Engineer: What surface of the target does this minibinder cover?

Analyst: A mostly helical face of a DUF4219 domain-containing protein from Austropuccinia psidii MF-1, where aromatic and aliphatic side chains lie among small polar residues and a few charges.

Engineer: Here is the target sequence, possibly one domain of the protein: MTDNNVEKEILTIPVLDGTNYSEWSVRMTILLWSKKLLDICEKEPEPGISAAATNQWTKASYNAVSLITACVSNKVFIEVIKLNTTNSYLLWTKLKDKYASKKATN

The binder, 69 residues long, starts as: SRRLRRAAEEASRLLDELLEKDSVSDEDKDRLASAFKEFVRAFLVSGESDEARRQLATFMRVLREIIRN

In silico complex, binder last:
């Protein structure tokens, strides 16, 4: 990810503010997929993989975390940073758990 | 890159300031989030290096310590 187009791409994604997870997640999913980063957000590497494979996963994870956090509000960022957020799977999962609506409360 | 170095320096300056305080206000957290978002944007544009990744991990760890309950 070495060109200025990434900043343009980030600007096309609404900022996640707790009211718009459905739209945000669709657009972020498409961006992550286009960068070949979606898989490492949706699952962790298996235990016991090689050091080289772990390093490759870690590099991809930092890129995914950077894209995701560039597109969240400051309030959302502060709420999720309490995790170890250099792990893209944990970050992606936490945002879904916290902001995806399951049903309206009455 | 020059943008990444500036963003890292600004984040480091802010972290040093906040580590000296007894408590961190909502305004302080907002400043910190903004500084880290600029860092990650610069990180994405600059073509990530091992040093930049180590800086990102360090900033996230220290930020977490500052805002932990």
């Amino acid at each position: 990810m070495t060109d200025n187009n990434v900043e343009k791409e980030i600007l096309t994604i609404p900022v996640l503010d707790g009211t718009n997870y459905s739209e945000w997640s669709v657009r972020m999913t498409i961006l992550l997929w286009s960068k070949k980063l979606l898989d490492i957000c949706e699952k962790e590497p298996e235990p016991g993989i090689s050091a080289a494979a772990t390093n490759q996963w870690t590099k991809a994870s930092y890129n995914a975390v950077s894209l995701i956090t560039a597109c969240v509000s400051n309030k959302v960022f502060i709420e999720v940073i309490k995790l170890n957020t250099t792990n893209s799977y944990l970050l992606w999962t936490k945002l879904k758990d916290k902001y995806a609506s399951k049903k309206a409360t009455n | 890159s020059r943008r990444l170095r500036r963003a890292a320096e600004e984040a480091s300056r802010l972290l040093d300031e906040l580590l000296e305080k007894d408590s961190v206000s909502d305004e302080d957290k907002d400043r910190l989030a903004s500084a880290f978002k600029e860092f990650v944007r610069a990180f994405l544009v600059s073509g990530e290096s091992d040093e930049a990744r180590r800086q990102l991990a360090t900033f996230m760890r220290v930020l977490r310590e500052i805002i932990r309950n």

How do they meet?

Analyst: Mainly through the binder's second and third helices, which cover target residues including Tyr62, Ser66, Phe77 and Ile81. Every structure and every shift in binding here comes from computation, not experiment.

Engineer: Call the best design so far the incumbent, and build each mutant on it. How do Arg3Tyr and Leu44Pro fare together?

Analyst: The mutant ranks far lower than the start, which stays the incumbent. In helix 1, Arg3's salt bridge to target Glu7 disappears. In helix 2, Leu44 rests against target Val6, Ser66 and Leu67, whereas proline makes no lasting contact. Proline also tends to disrupt helices, but the two mutations' effects cannot be separated.

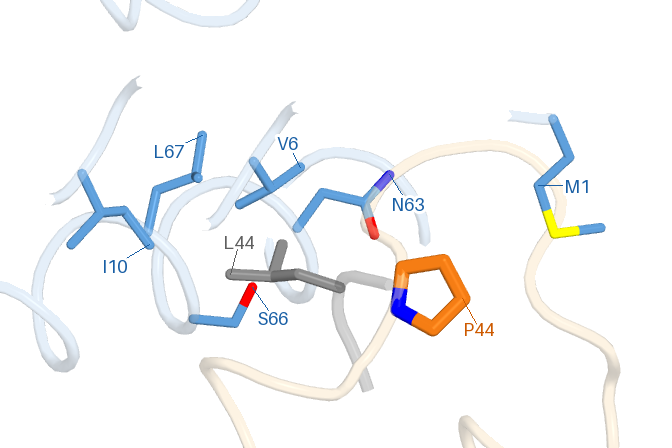
Leu44Pro near target Val6, Ser66 and Leu67, with the old side chain gray, the new one orange and target residues blue. These views use one predicted model apiece and draw its polar contacts as dashes; a bond that most other predictions lack is treated as absent in the text.

Engineer: What about Val40Leu with Arg41Val, in helix 2?

Analyst: The pair is predicted to improve binding and is carried forward. Leu40 keeps valine's contact with target Ser66 and exchanges Ala70 for Thr69. Position 41 gives up a hydrogen bond to the target's Ala70 backbone and lies against Glu7. Binder Phe36 also gains target Ile81, though binder Ser34 loses its bond to target Asn74. Better nonpolar packing may outweigh the lost bonds, with neither mutation creditable alone.

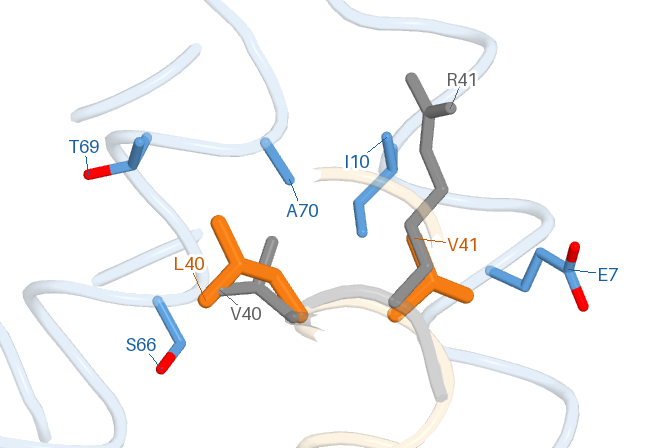
Val40Leu and Arg41Val beside target Glu7, Ser66, Thr69 and Ala70.

Engineer: And Arg64Gln, in helix 3?

Analyst: It is predicted to be tolerated, leaving the incumbent in place. Glutamine retains arginine's contacts with target Ile81, Lys82 and Asn84, adding hydrogen bonds to the Lys82 backbone and to Asn84. Those bonds may only repay the cost of shedding water.

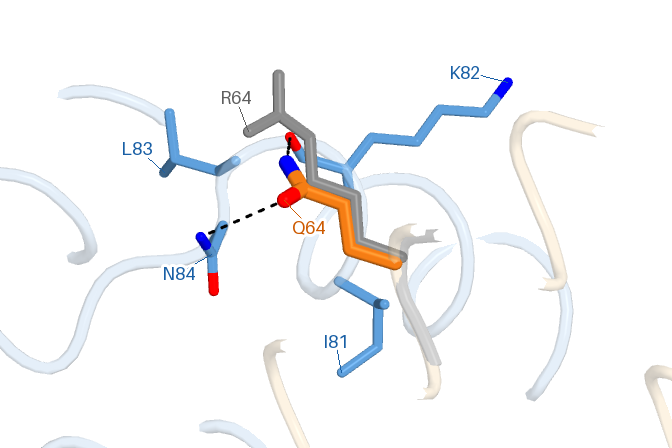
Arg64Gln with target Ile81, Lys82 and Asn84.

Engineer: What does Arg64Ser do at the same position?

Analyst: This mutant ranks higher and becomes the incumbent. Serine still meets target Ile81 and Asn84 but leaves Lys82. Nearby, binder Arg61 gains a backbone hydrogen bond to target Asn84, and binder Arg68 bonds to the target's Lys82 backbone. Perhaps a side chain smaller than arginine or glutamine lets the helix settle more closely.

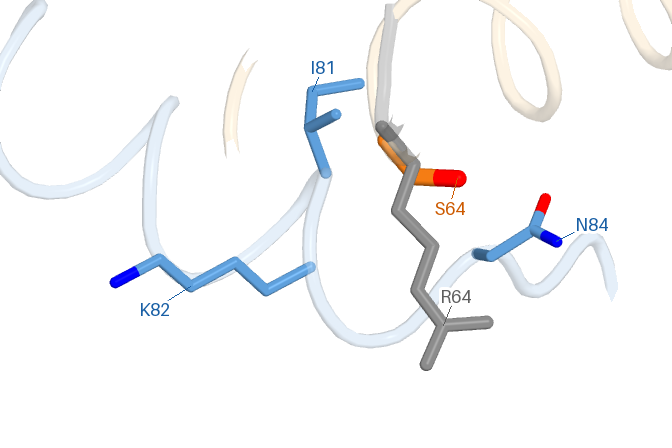
Arg64Ser with target Ile81, Lys82 and Asn84.

Engineer: How about Val41Leu with Ser64Pro?

Analyst: Together they are predicted to be severely damaging. Leu41 only grazes target Glu7, where valine sits snugly. Pro64 meets target Ile81 and Lys82 but leaves Asn84, and binder Arg68 loses its hydrogen bond. Proline lacks the backbone amide hydrogen a helix uses, so distortion of helix 3 is plausible, though Leu41 may contribute.

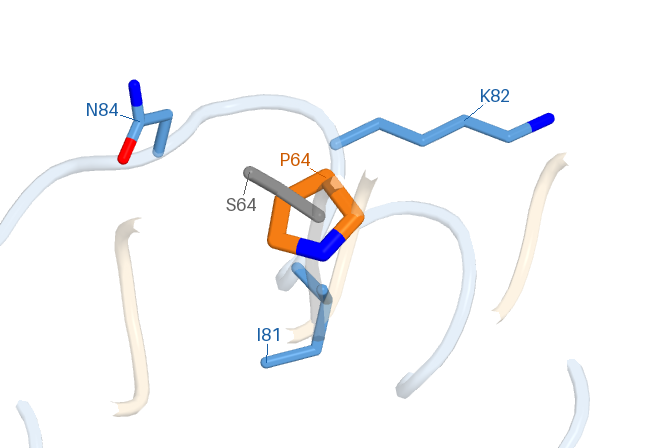
Ser64Pro beside target Ile81, Lys82 and Asn84.

Engineer: Take Phe43Gly in helix 2 with Gly47Gln in the following loop.

Analyst: That mutant ranks far lower. Phe43's ring covers target Tyr62 and Ser66, while glycine hardly reaches Tyr62. Position 47 only brushes the target's N-terminus with either residue. The likely costs are lost aromatic packing and a more flexible helix, although neither mutation is isolated.

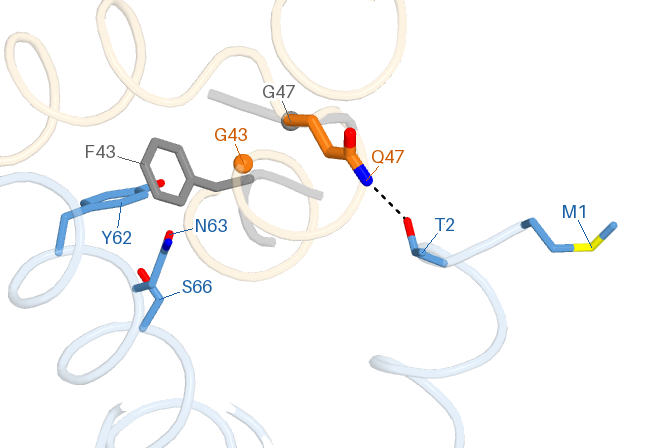
Phe43Gly and Gly47Gln near target Met1, Thr2, Tyr62 and Ser66.

Engineer: What happens with Leu56Tyr, in helix 3?

Analyst: It is predicted to impair binding. Both residues contact target Tyr62, and tyrosine adds hydrogen bonds to target Ser66 and its backbone. The contacts do not explain the decline; a bulkier, partly polar ring may fit less comfortably.

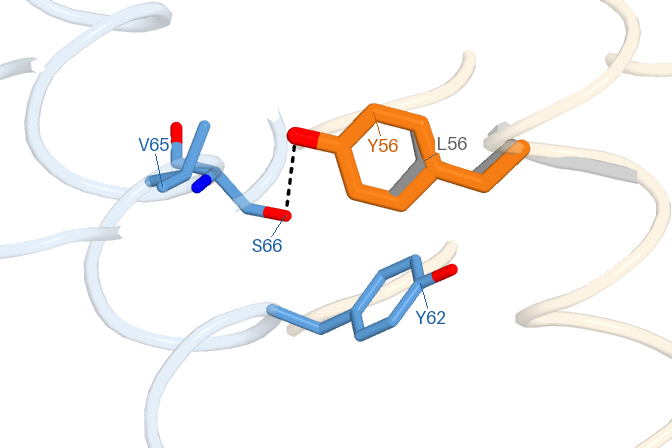
Leu56Tyr among target Tyr62, Val65 and Ser66.

Engineer: And Ile67Phe, near that helix's end?

Analyst: The ranking is about the same, so isoleucine stays. It already touches target Ile78, Ile81 and Lys82, and phenylalanine extends that to Phe77. This greasy patch seems to accept a larger hydrophobe without rewarding it.

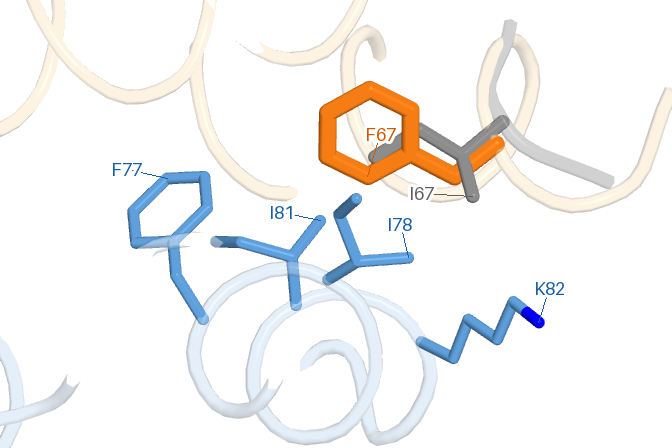
Ile67Phe against target Phe77, Ile78, Ile81 and Lys82.

Engineer: How does Ala33Trp fare in helix 2?

Analyst: It is predicted to be tolerated, but is not adopted. Tryptophan keeps alanine's contacts with target Asn74 and Phe77, adding Ser73 and a hydrogen bond to the Val72 backbone. Meanwhile binder Lys37 loses its bonds to target Val72 and Asn74 and its contact with Phe77, so gains and losses may cancel.

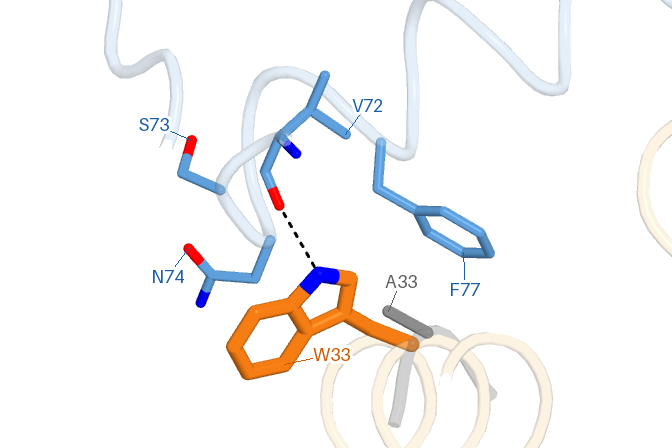
Ala33Trp beside target Val72, Ser73, Asn74 and Phe77.

Engineer: What about Arg53Tyr, in helix 3?

Analyst: It ranks level with the incumbent, which stands. Arginine lies against target Lys59 and Tyr62, bringing two positive charges close. Tyrosine keeps both contacts, removes that repulsion and hydrogen bonds to target Asn63 and the Met1 backbone. Losses elsewhere, including binder Arg61's bond to target Asn84, may offset this.

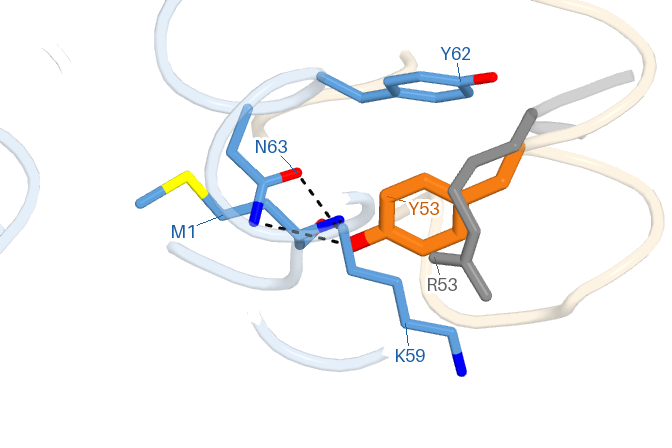
Arg53Tyr with target Met1, Lys59, Tyr62 and Asn63.

Engineer: And Glu48Phe, in the loop between helices 2 and 3?

Analyst: That mutation is predicted to be damaging. Glutamate hydrogen bonds to the target's Met1 backbone and Asn63. Phenylalanine's side chain can do neither and lies against target Lys59 and Tyr62 instead, suggesting that these polar links are worth more than the new packing.

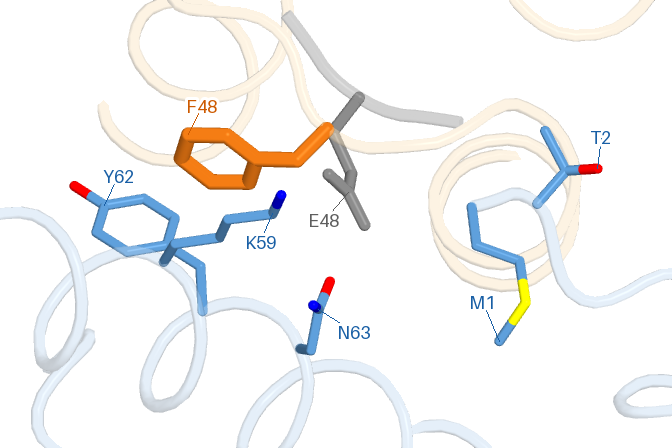
Glu48Phe near target Met1, Lys59, Tyr62 and Asn63.

Engineer: What follows from Leu44Ala with Ser46Ala, both in helix 2?

Analyst: They are predicted to impair binding greatly. Leu44 nestles among target Val6, Asn63, Ser66 and Leu67, a site alanine scarcely reaches. Ser46 has only a faint contact with target Thr2 to lose. Lost leucine packing is the likelier cause and fits the Leu44Pro mutant too, though both carry a second mutation.

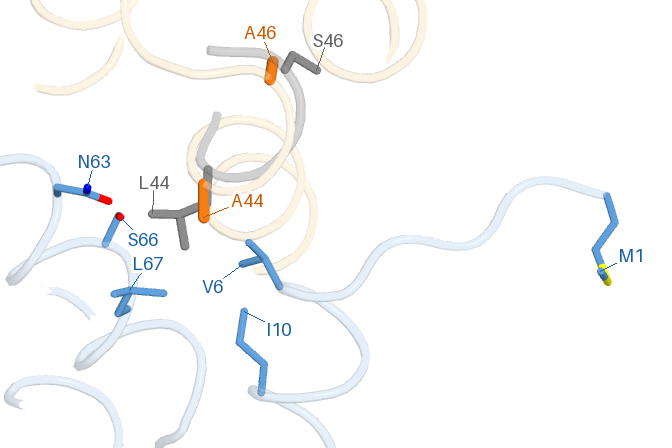
Leu44Ala and Ser46Ala with target Val6, Asn63, Ser66 and Leu67.

Engineer: How about Met60Glu with Ser64Thr, in helix 3?

Analyst: This pair ranks far lower. Met60 spans target Ile81 and Thr85, while glutamate keeps only Ile81. Thr64 leaves target Asn84 and merely skims Ile81, and the hydrogen bonds from binder Arg61 and Arg68 vanish. A charge against a nonpolar surface, crowding by branched threonine, or both could be responsible.

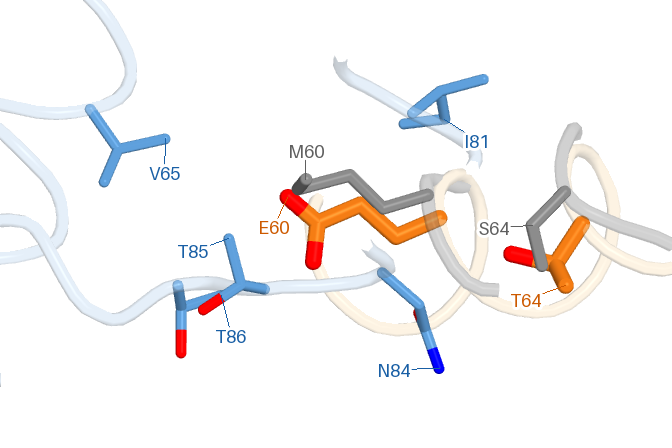
Met60Glu and Ser64Thr near target Ile81, Asn84 and Thr85.

Engineer: And Leu32Ile with Ser46Asn, in helix 2?

Analyst: They are predicted to be tolerated, and the incumbent remains. Before and after, position 32 only grazes target Phe77 and position 46 target Thr2, so there is probably little at stake.

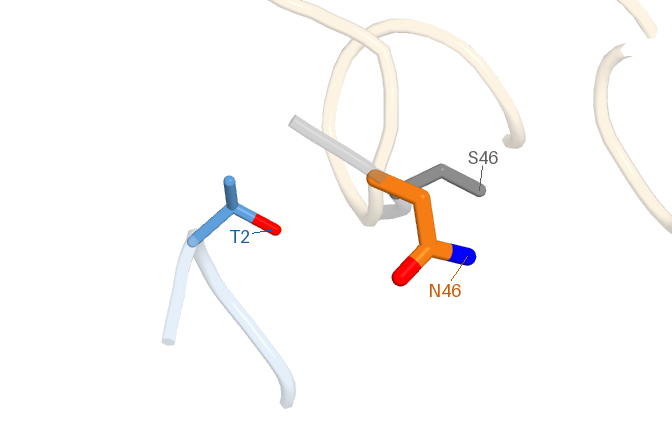
Ser46Asn beside target Thr2.

Engineer: What does Ala33Ile do?

Analyst: Predicted binding is essentially unchanged, and alanine stays. Isoleucine meets the same target residues, Asn74 and Phe77. Some neighboring contacts lapse, including binder Lys37's bond to target Asn74, without an evident penalty.

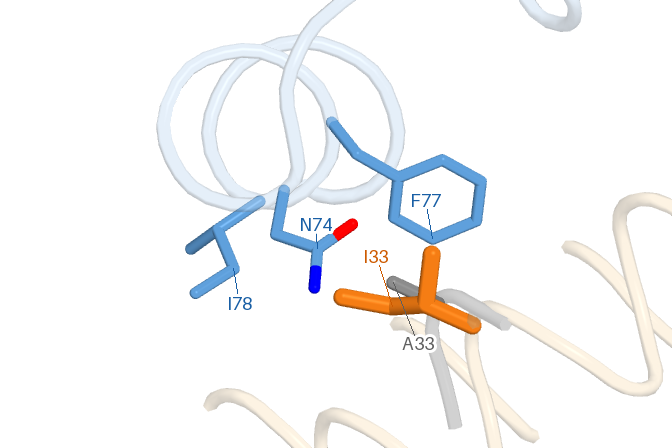
Ala33Ile with target Asn74, Phe77 and Ile78.

Engineer: What about Asp50Glu with Arg68Leu, at opposite ends of helix 3?

Analyst: The mutant ranks about the same and is not kept. Position 50 loses a marginal contact with target Lys59. Leu68 rests against target Lys82 instead of bonding to its backbone. That bond thus appears replaceable, even though several much lower-ranked mutants also lose it.

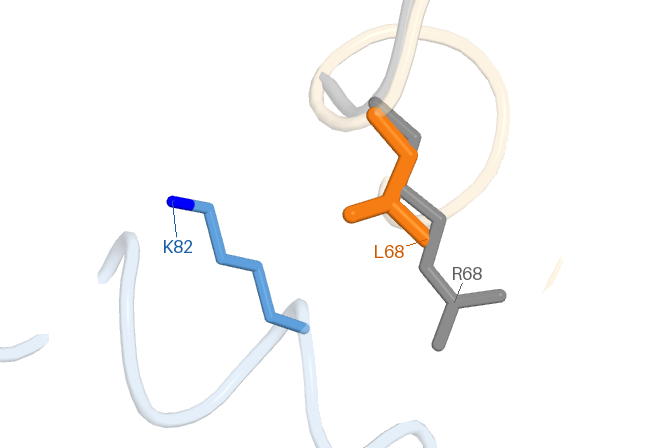
Arg68Leu beside target Lys82.

Engineer: Which design is best overall?

Analyst: The one carrying Val40Leu, Arg41Val and Arg64Ser. It ranks far higher than the start, with a confidently predicted interface: SRRLRRAAEEASRLLDELLEKDSVSDEDKDRLASAFKEFLVAFLVSGESDEARRQLATFMRVLSEIIRN

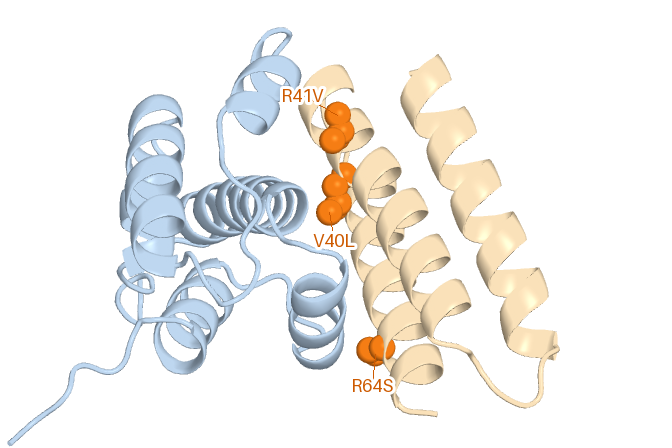
The whole final complex, with the target pale blue, the binder pale orange and side chains that differ from the start as orange spheres.

Engineer: So what does this target want from a binder?

Analyst: The predictions favor substantial hydrophobic side chains over target Tyr62, Ser66 and Leu67, supplied by binder Phe43, Leu44 and Leu56, with Leu40 and Val41 as a pair alongside. Around target Ile81, they favor binder Met60, a hydrophobe at 67 and a small serine at 64. The binder's loop does better with hydrogen-bonding Glu48 than with phenylalanine. Support for positions 40, 41, 43, 44 and 60 comes only from paired mutations, while 32, 33, 46, 50, 53 and 68 show some latitude.

They argue against helical prolines, trimming binder residues 43 or 44, tyrosine at 56, and glutamate at 60 combined with threonine at 64. Extra hydrogen bonds alone are no assurance of better predicted binding.